Student: The target is desulfoferrodoxin from Eubacteriales: MLFYRCSRCGNFITFLTEKTAVTPVCCGETMTELTANTTDAAQEKHVPVLERSGNTVTVRVGSAAHPMLDAHYIRFIILETNKGYQKRDLKPNEAPCAVFALAEGEEPTAAYEYCNLHGLWRAEL

The starting binder is an antibody Fv: VH: QVQLVESGAEVKKPGSSVKVSCKASGGTVKIAGISWVRQAPGRGLEWMGRFFRVEGFINYAQNFPGRVTITADKSTSTVYMELRSLTSDDTAVYYCARDLDIDGLGVWGQGTMVTVSS VL: AIRMTQSPSTLSASVGDRVTITCRASQTDIISFAWYQQKPGKAPKLLIYDTSKLQSGVPSRFSGSGSGTEFTLTISSLQPDDFATYYCQQVDRSLIITFGQGTRLEIK

A model of the two together, with the target as the first chain:
């Protein structure tokens, strides 16, 4: 998946279909691509950890629990699958994890998390 | 290895302002955050504020009300700290430091001496 | 903001001694705690982060502990190179940082 964010207003997008050669403009500026795993931060608190039990996938952020404070928290977790993706929004004071149900034939392939201070992080299965 | 390089020493008059720069170089990972910390001669460390690049988060110490502004240049990875309405009490070494939030200030600039005198 | 009080302000000890420096916080809303070493004319150096985690390149004779309002830095066997001033540092829930006033460690 590809992610872009506006540095002026904070609009945050992904593409429902494959991105064209044109990069979106927001607030008079070309939007900035968020590249996973490139921001300087503790990997043990940001790289997602996926645990499957039957048709349930639990994604934790990370192997050591990430803070969930008003000023520093995980905004969302995405589970990427062979059928698409599922997204869970998180709020401050919630646990830094999300639980996903898999449909028949749906196989998890990766997870993303986004930290408001430390950006986008990804782990593959 | 990541290094932080600050601008040169400055001599200022009371009532003026100073703007210190901090440039990150080396390494392959984007620097997420910078803190500014000052130290008056013979005194302890005093945190001034912090900046995190991802969403532009800025936080200031309460003991500099309205006097500190932290800005960043998107194209050069340079962060600036401006201190206004200088007095002789602002004579200090001004450090920038790589800020990992809860994982500490792991890399420090060399410090910028700012002297405020008439 | 949370106030940090270090004790002692000055400490004299001999090579080989076990040294403990304490920081007490005015409140319990601390989310992170660190220790720094500073030698004259140099920038501070991070020793301990996240209360007890040793920064890379720091000798294993340094250790940190604590919770709530009381945090300690311990040097298990003091070396001549450990002459310095030591500072504690906290981060509160609003991401405000405060430092302790410092402890000057003098080698006898």
């Amino acid at each position: 998946m590809l992610f872009y964010r506006c540095s002026r207003c904070g609009n945050f997008i992904t593409f429902l279909t494959e991105k064209t050669a044109v990069t979106p403009v927001c607030c008079g500026e070309t939007m900035t691509e968020l590249t996973a795993n490139t921001t300087d931060a503790a990997q043990e608190k940001h790289v997602p950890v996926l645990e499957r039990s039957g048709n349930t996938v639990t994604v934790r952020v990370g192997s050591a629990a990430h803070p969930m404070l008003d000023a520093h928290y995980i905004r969302f977790i995405i589970l990427e699958t062979n059928k698409g993706y599922q997204k869970r929004d998180l709020k401050p004071n919630e646990a830094p994890c999300a639980v996903f149900a898999l449909a028949e034939g749906e196989e998890p392939t990766a997870a993303y998390e986004y930290c408001n201070l430390h950006g986008l992080w990804r782990a593959e299965l | 290895q990541v290094q932080l390089v600050e601008s040169g020493a400055e001599v200022k008059k009371p009532g003026s302002s100073v703007k210190v720069s901090c440039k990150a170089s080396g390494g392959t990972v984007k620097i997420a955050g910078i803190s500014w910390v000052r130290q008056a001669p013979g005194r302890g460390l005093e945190w001034m504020g912090r900046f995190f690049r991802v969403e532009g988060f800025i936080n200031y110490a309460q003991n500099f009300p309205g006097r500190v502004t932290i800005t960043a240049d998107k194209s050069t990875s340079t962060v600036y700290m401006e201190l206004r309405s200088l007095t002789s009490d602002d004579t200090a070494v001004y450090y920038c430091a790589r800020d990992l939030d809860i994982d500490g200030l792991g890399v420090w600039g060399q410090g910028t001496m700012v002297t405020v005198s008439s | 903001a949370i106030r940090m009080t270090q004790s002692p302000s000055t400490l004299s000890a001999s090579v080989g001694d076990r040294v403990t420096i304490t920081c007490r916080a005015s409140q319990t809303d601390i989310i992170s705690f660190a220790w720094y070493q500073q030698k004259p004319g140099k920038a501070p150096k991070l020793l301990i982060y996240d209360t007890s985690k040793l920064q890379s390149g720091v000798p294993s004779r340094f250790s940190g502990s604590g919770s709530g309002t009381e945090f300690t830095l311990t040097i298990s066997s003091l070396q001549p190179d450990d002459f310095a001033t030591y500072y504690c540092q906290q981060v509160d829930r609003s991401l405000i940082i405060t430092f302790g006033q410092g402890t000057r460690l003098e080698i006898k």

Where do they meet?

Tutor: Numbering each chain sequentially, heavy-chain CDR-H2 lies against the target's Arg5, Arg75 and Tyr114 to Gly119. CDR-H1 meets the target loop around Asp40, and CDR-H3 reaches Asp40, Lys45 and His72. The light chain touches target Lys45, Leu69, Ala71, His72 and Asn93. All structures and binding effects here come from computation, not measurement. Each variant is compared with the template, the best design so far.

Student: Which direction does binding move with heavy-chain Ile31 to Leu, Glu55 to Leu and Ile102 to Val, plus light-chain Ile31 to Leu?

Tutor: Sharply downward, by prediction. No reliable bound structure emerges. Three mutations are conservative, but leucine cannot keep Glu55's salt bridge to target Arg75 or hydrogen bond to Tyr114. That makes it a suspect, though nothing is isolated.

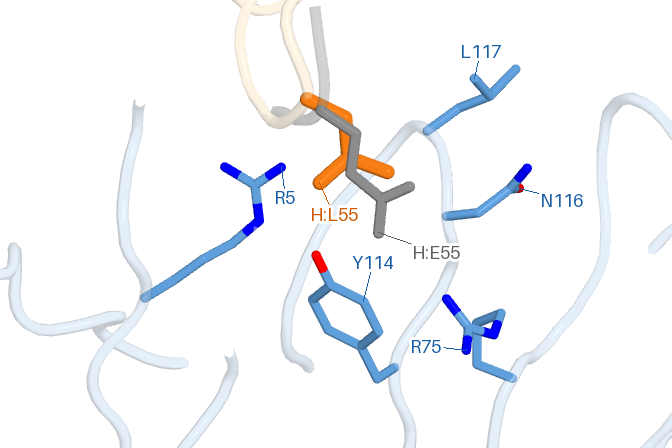
Heavy-chain Glu55 to Leu near target Arg75 and Tyr114, with the old side chain gray, the new one orange and target residues blue. Dashes in these pictures mark polar contacts in a single prediction; a bond that most other predictions lack is treated as absent in the text.

Student: Should I expect heavy-chain Glu55 to Ser to leave binding intact, or change it?

Tutor: Expect a large change for the worse. Serine only grazes target Arg5, Asn116 and Leu117, losing the bonds to Arg75 and Tyr114. Neighbouring heavy-chain Val54 also leaves target Tyr114 and His118. Glutamate's reach and charge apparently anchor this loop.

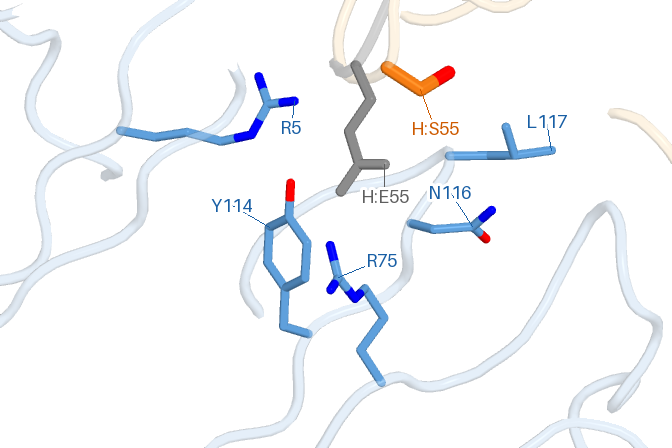
Heavy-chain Glu55 to Ser near target Arg5, Arg75 and Tyr114.

Student: Is heavy-chain Val29 to Ser expected to increase affinity?

Tutor: No; essentially no change is expected. Valine in CDR-H1 rests against target Thr39 and Asp40, while serine keeps only Asp40. The hydrophobic contact with Thr39 seems dispensable.

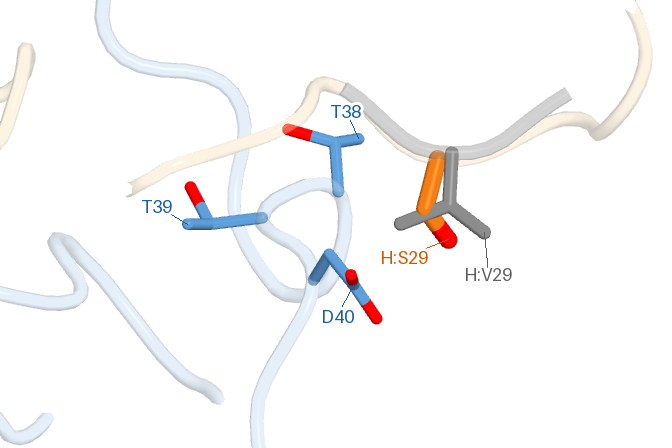
Heavy-chain Val29 to Ser beside target Thr39 and Asp40.

Student: Which way does binding go with heavy-chain Val54 to Arg, Phe57 to Arg, Leu100 to Met and Asp103 to Asn?

Tutor: Steeply downward in the prediction, with no dependable placement on the target. Val54 and Phe57 normally cover target Leu117. Arginines there may suit neither that hydrophobic surface nor nearby target Arg5 and Arg75, though the other mutations could contribute.

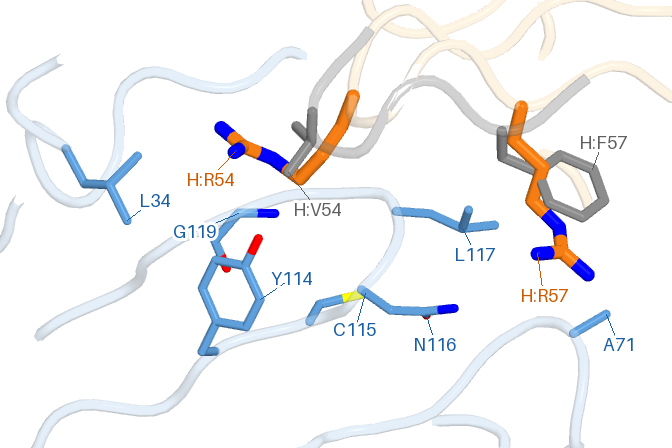
Heavy-chain Val54 to Arg and Phe57 to Arg around target Tyr114 and Leu117.

Student: Do heavy-chain Ala32 to Leu, Glu55 to Ser, Leu100 to Pro and Asp103 to Ser leave binding intact?

Tutor: No, predicted binding is far worse. Leu32 meets target Thr39, and Pro100's backbone hydrogen-bonds to His118, but the salt bridges to target Arg75 and Lys45 vanish. Ser55 is very damaging alone, so it could suffice to explain this.

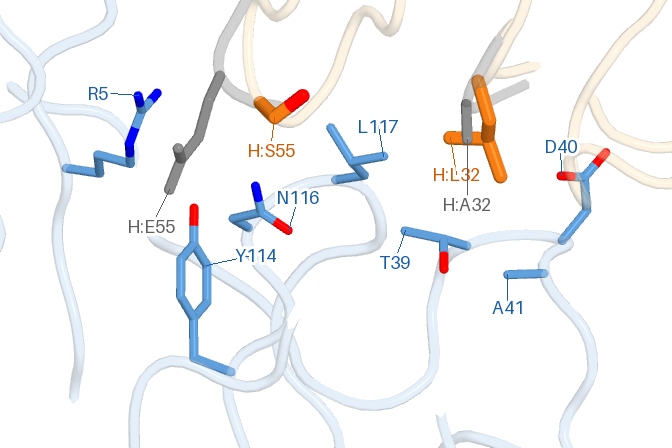
Heavy-chain Glu55 to Ser and Ala32 to Leu near target Arg5, Thr39 and Tyr114.

Student: Should affinity rise with heavy-chain Val29 to Phe?

Tutor: No; it is expected to stay about level. The ring extends valine's contacts to target Asn37 and Thr38 without evident benefit. With serine also tolerated, this position seems indifferent to size.

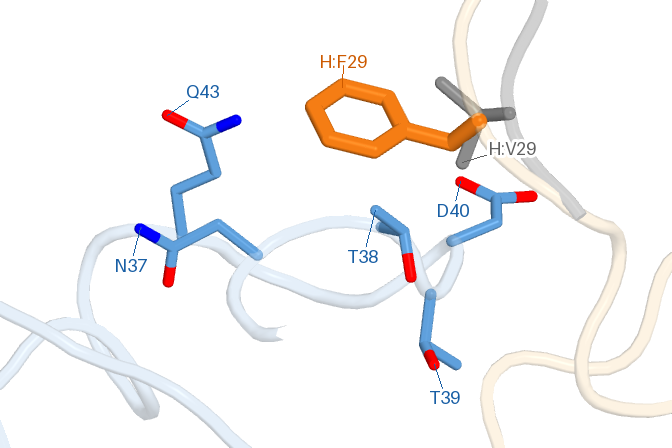
Heavy-chain Val29 to Phe along target Asn37 to Asp40.

Student: Where does binding move with heavy-chain Ile102 to Val?

Tutor: Nowhere; the prediction stays roughly flat. The shorter CDR-H3 side chain keeps target Pro67 but loses Lys45, and light-chain Arg93 loses its hydrogen bond to target Asn93. Neither lost contact appears essential.

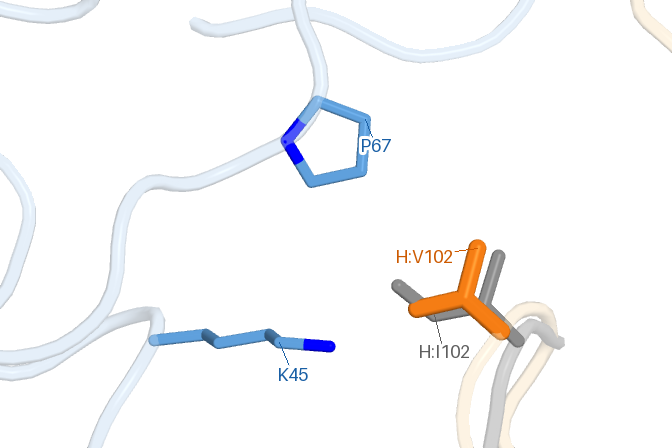
Heavy-chain Ile102 to Val beside target Lys45 and Pro67.

Student: Should I expect heavy-chain Leu100 to Phe to preserve binding, or change it?

Tutor: Change it, for the better, the model predicts. Leucine touches only target Asp40, whereas the broad ring also covers Ala41 and Ala42. Heavy-chain Asp101 shifts from target His72 to those alanines, hydrogen-bonding to Ala42's backbone. A closer fit to this loop plausibly explains the gain. This variant becomes the template.

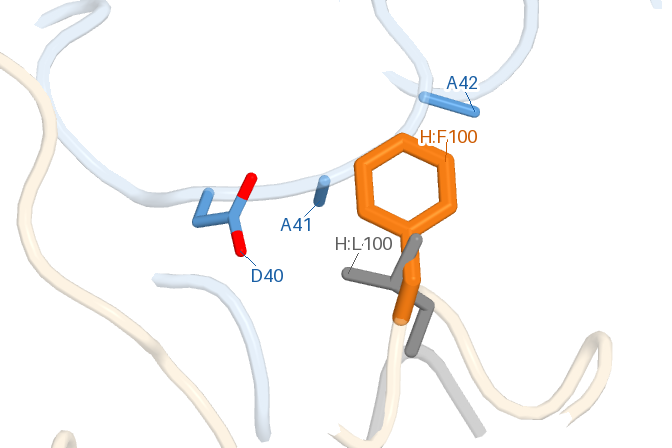
Heavy-chain Leu100 to Phe against target Asp40, Ala41 and Ala42.

Student: Is light-chain Leu95 to Tyr expected to increase affinity?

Tutor: No; a decrease is expected. Tyrosine keeps this CDR-L3 position's contacts with target Ala71 and His72 and adds a hydrogen bond to His72. However, heavy-chain Phe100 loses target Ala41 and Ala42, suggesting that the ring disturbs CDR-H3's fit.

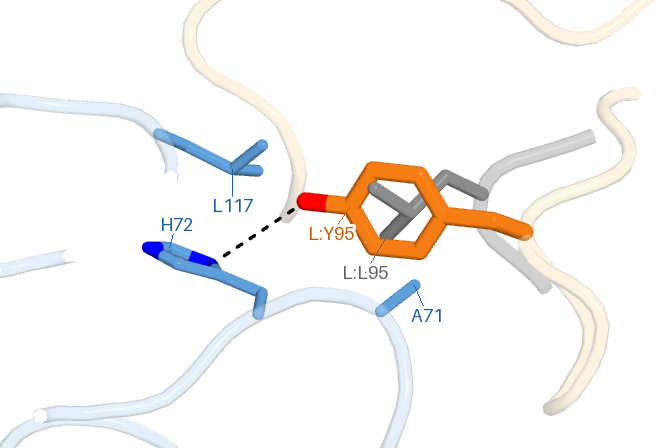
Light-chain Leu95 to Tyr beside target Ala71 and His72.

Student: Which direction does binding take with heavy-chain Ala32 to Arg, Arg53 to Thr, Arg98 to Tyr and Asp103 to Gly?

Tutor: Far downward, as modelled. Arg32 hydrogen-bonds to target Thr38 and Thr39, while position 53 has no stable target contact either way. Tyr98 touches target Asp40 without arginine's salt bridge, heavy-chain Lys30 loses its backbone bond there, and Gly103 gives up target Lys45. A loosened grip on Asp40 is one possible cause.

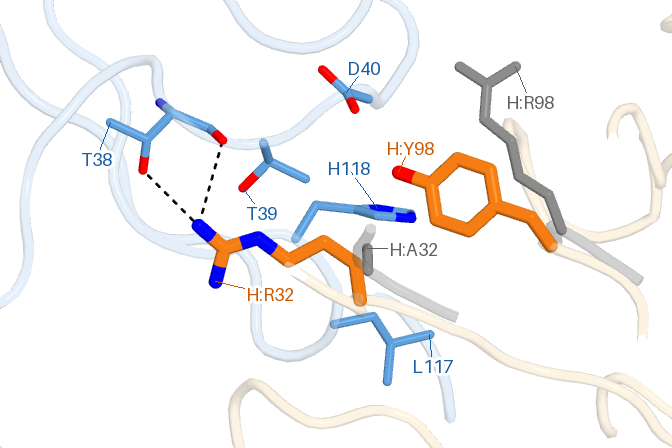
Heavy-chain Ala32 to Arg and Arg98 to Tyr near target Thr38, Thr39 and Asp40.

Student: Does light-chain Leu95 to His leave binding intact?

Tutor: No, it is predicted to weaken it. Histidine keeps target Ala71 but loses His72, and heavy-chain Phe100 slips off target Asp40 and Ala42. As with tyrosine, a ring here seems to unsettle CDR-H3.

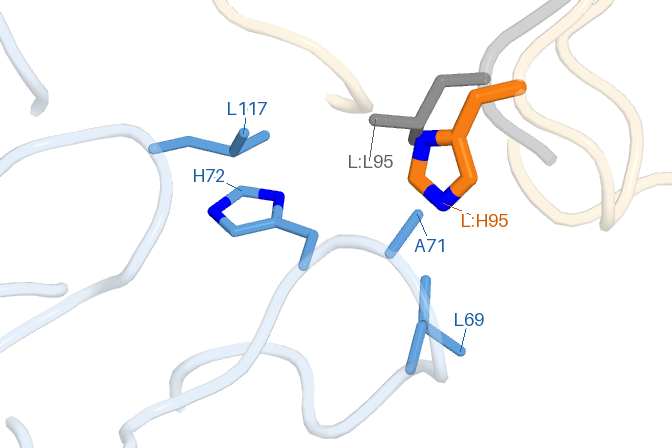
Light-chain Leu95 to His near target Ala71 and His72.

Student: Are heavy-chain Glu55 to Ile, Phe57 to Met, Phe100 to Tyr and Asp101 to Thr expected to raise affinity?

Tutor: No; a large decrease is expected, and the complex cannot be modelled with confidence. Isoleucine cannot reproduce Glu55's bonds to target Arg75 and Tyr114. That fits the earlier losses, but leaves the other mutations' effects unknown.

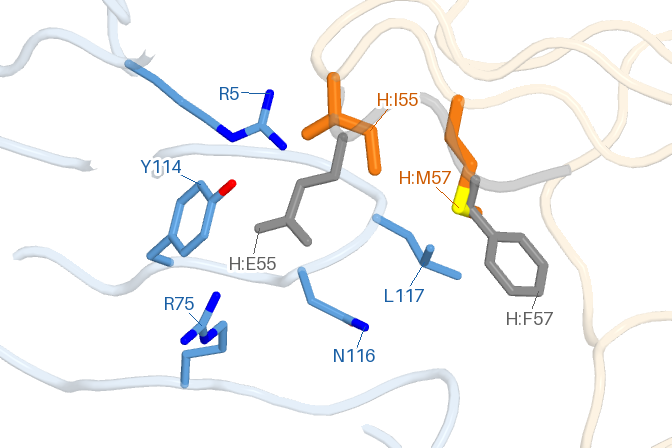
Heavy-chain Glu55 to Ile and Phe57 to Met near target Arg75, Tyr114 and Leu117.

Student: Which way does heavy-chain Asp103 to Thr move binding?

Tutor: Nowhere much, by prediction. Threonine merely brushes target Lys45, with which aspartate forms a salt bridge. Unlike Glu55's bridge, this one appears expendable, perhaps because water competes for it.

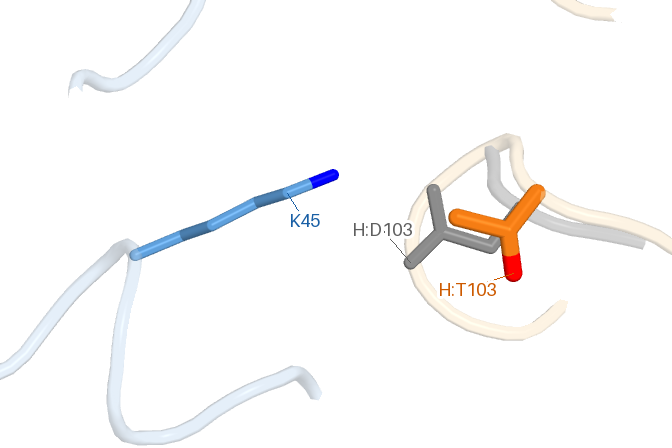
Heavy-chain Asp103 to Thr beside target Lys45.

Student: Should I expect heavy-chain Val29 to Ser, Ile58 to Arg, Ile102 to Thr and Gly104 to Arg to change binding?

Tutor: Yes, expect a change for the better. Ser29 keeps target Asp40, Arg58 makes no lasting target contact, and Thr102 settles against target His72, which isoleucine only skims. Heavy-chain Asp101 gains a salt bridge to target Lys45, and Phe57 regains target Ala71. Arg104 sits near Lys45 despite their like charges. The rearrangement may help, but no single mutation earns the credit. All four enter the template.

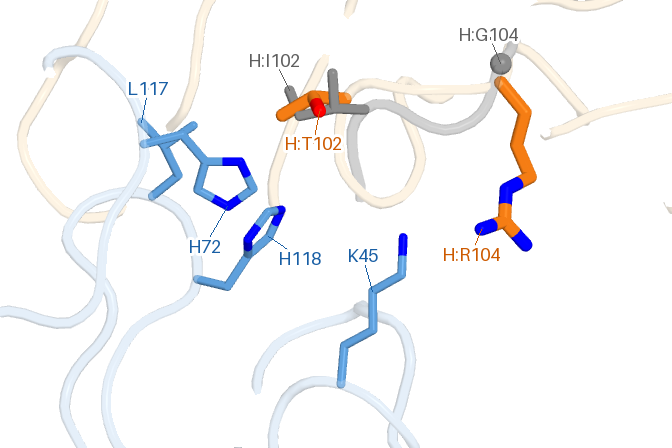
Heavy-chain Ile102 to Thr and Gly104 to Arg near target Lys45 and His72.

Student: Is heavy-chain Asp101 to Leu expected to increase affinity?

Tutor: No; a drop is expected. Leucine touches target Ala41 as well as Ala42 but cannot pair with Lys45, and heavy-chain Asp103 loses its bridge to that lysine too. Hydrophobic contact seems a poor exchange for those charge pairs.

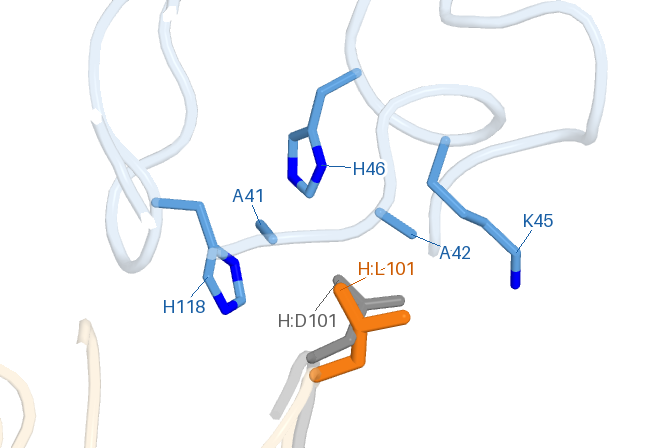
Heavy-chain Asp101 to Leu near target Ala41, Ala42 and Lys45.

Student: Where does binding go with heavy-chain Phe52 to Tyr?

Tutor: It stays about flat in the model. Both CDR-H2 rings lie against target Leu117 and His118, and the hydroxyl gains no hydrogen bond to the target. The shared ring probably does the work.

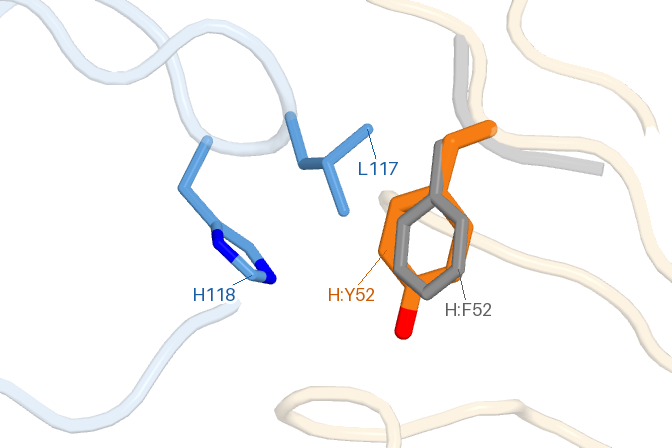
Heavy-chain Phe52 to Tyr against target Leu117 and His118.

Student: Do heavy-chain Val54 to Arg, Glu55 to Asp and Phe57 to Leu, plus light-chain Arg93 to Gln, leave binding intact?

Tutor: No, predicted binding worsens greatly. Arg54 hydrogen-bonds to target Thr39 but leaves Leu117 and His118. Asp55 pairs with target Arg5 instead of Arg75 and loses Tyr114. Leu57 loses target Ala71, and position 93 has only faint contacts either way. Keeping the charge at 55 may not suffice without glutamate's length, though these effects cannot be separated.

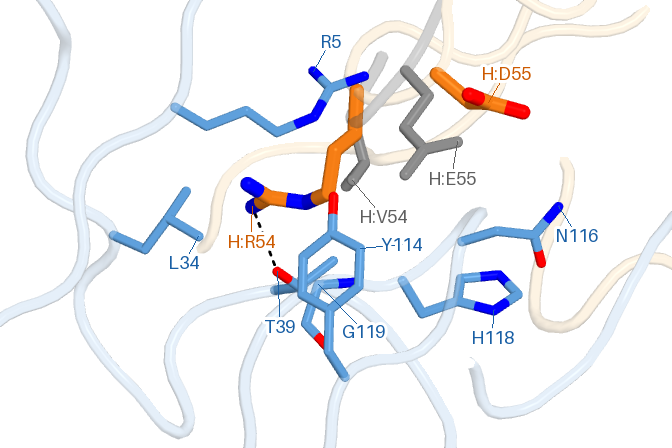
Heavy-chain Val54 to Arg and Glu55 to Asp near target Arg5, Thr39 and Tyr114.

Student: Which design is best overall?

Tutor: The one with heavy-chain Val29 to Ser, Ile58 to Arg, Leu100 to Phe, Ile102 to Thr and Gly104 to Arg. It is predicted to bind far better than the start, with a confidently modelled interface: VH: QVQLVESGAEVKKPGSSVKVSCKASGGTSKIAGISWVRQAPGRGLEWMGRFFRVEGFRNYAQNFPGRVTITADKSTSTVYMELRSLTSDDTAVYYCARDFDTDRLGVWGQGTMVTVSS VL: AIRMTQSPSTLSASVGDRVTITCRASQTDIISFAWYQQKPGKAPKLLIYDTSKLQSGVPSRFSGSGSGTEFTLTISSLQPDDFATYYCQQVDRSLIITFGQGTRLEIK

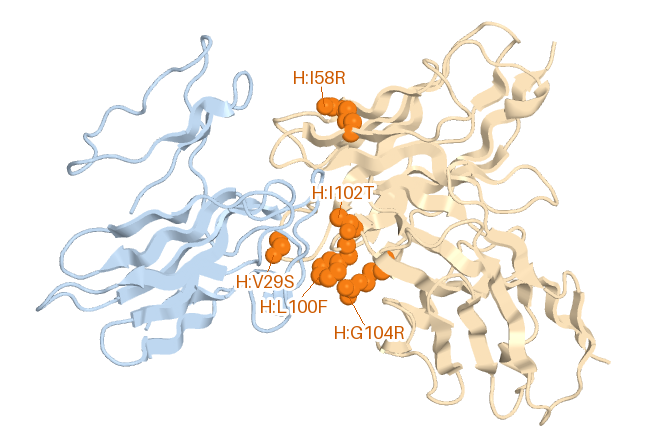
The whole final complex, with the target pale blue, the binder pale orange and side chains that differ from the start as orange spheres.

Student: So what does this target want from a binder?

Tutor: The predictions favor glutamate at heavy-chain 55, reaching target Arg75 and Tyr114, with hydrophobic heavy-chain Phe52, Val54 and Phe57 around target Leu117. In CDR-H3 they favor phenylalanine at 100 over target Asp40 to Ala42, and aspartate at 101 facing Lys45. Heavy-chain Arg98 and the Lys30 backbone hold target Asp40, though neither is tested alone. Light-chain 95 does best with leucine against target Ala71 and His72.

Heavy-chain 29, 102 and 103 tolerate the single mutations tried, and 52 accepts tyrosine. The predictions argue against replacing heavy-chain Glu55, putting leucine at heavy-chain 101 or putting tyrosine or histidine at light-chain 95. Arginine at heavy-chain 54 also looks risky, on evidence from combined mutations only.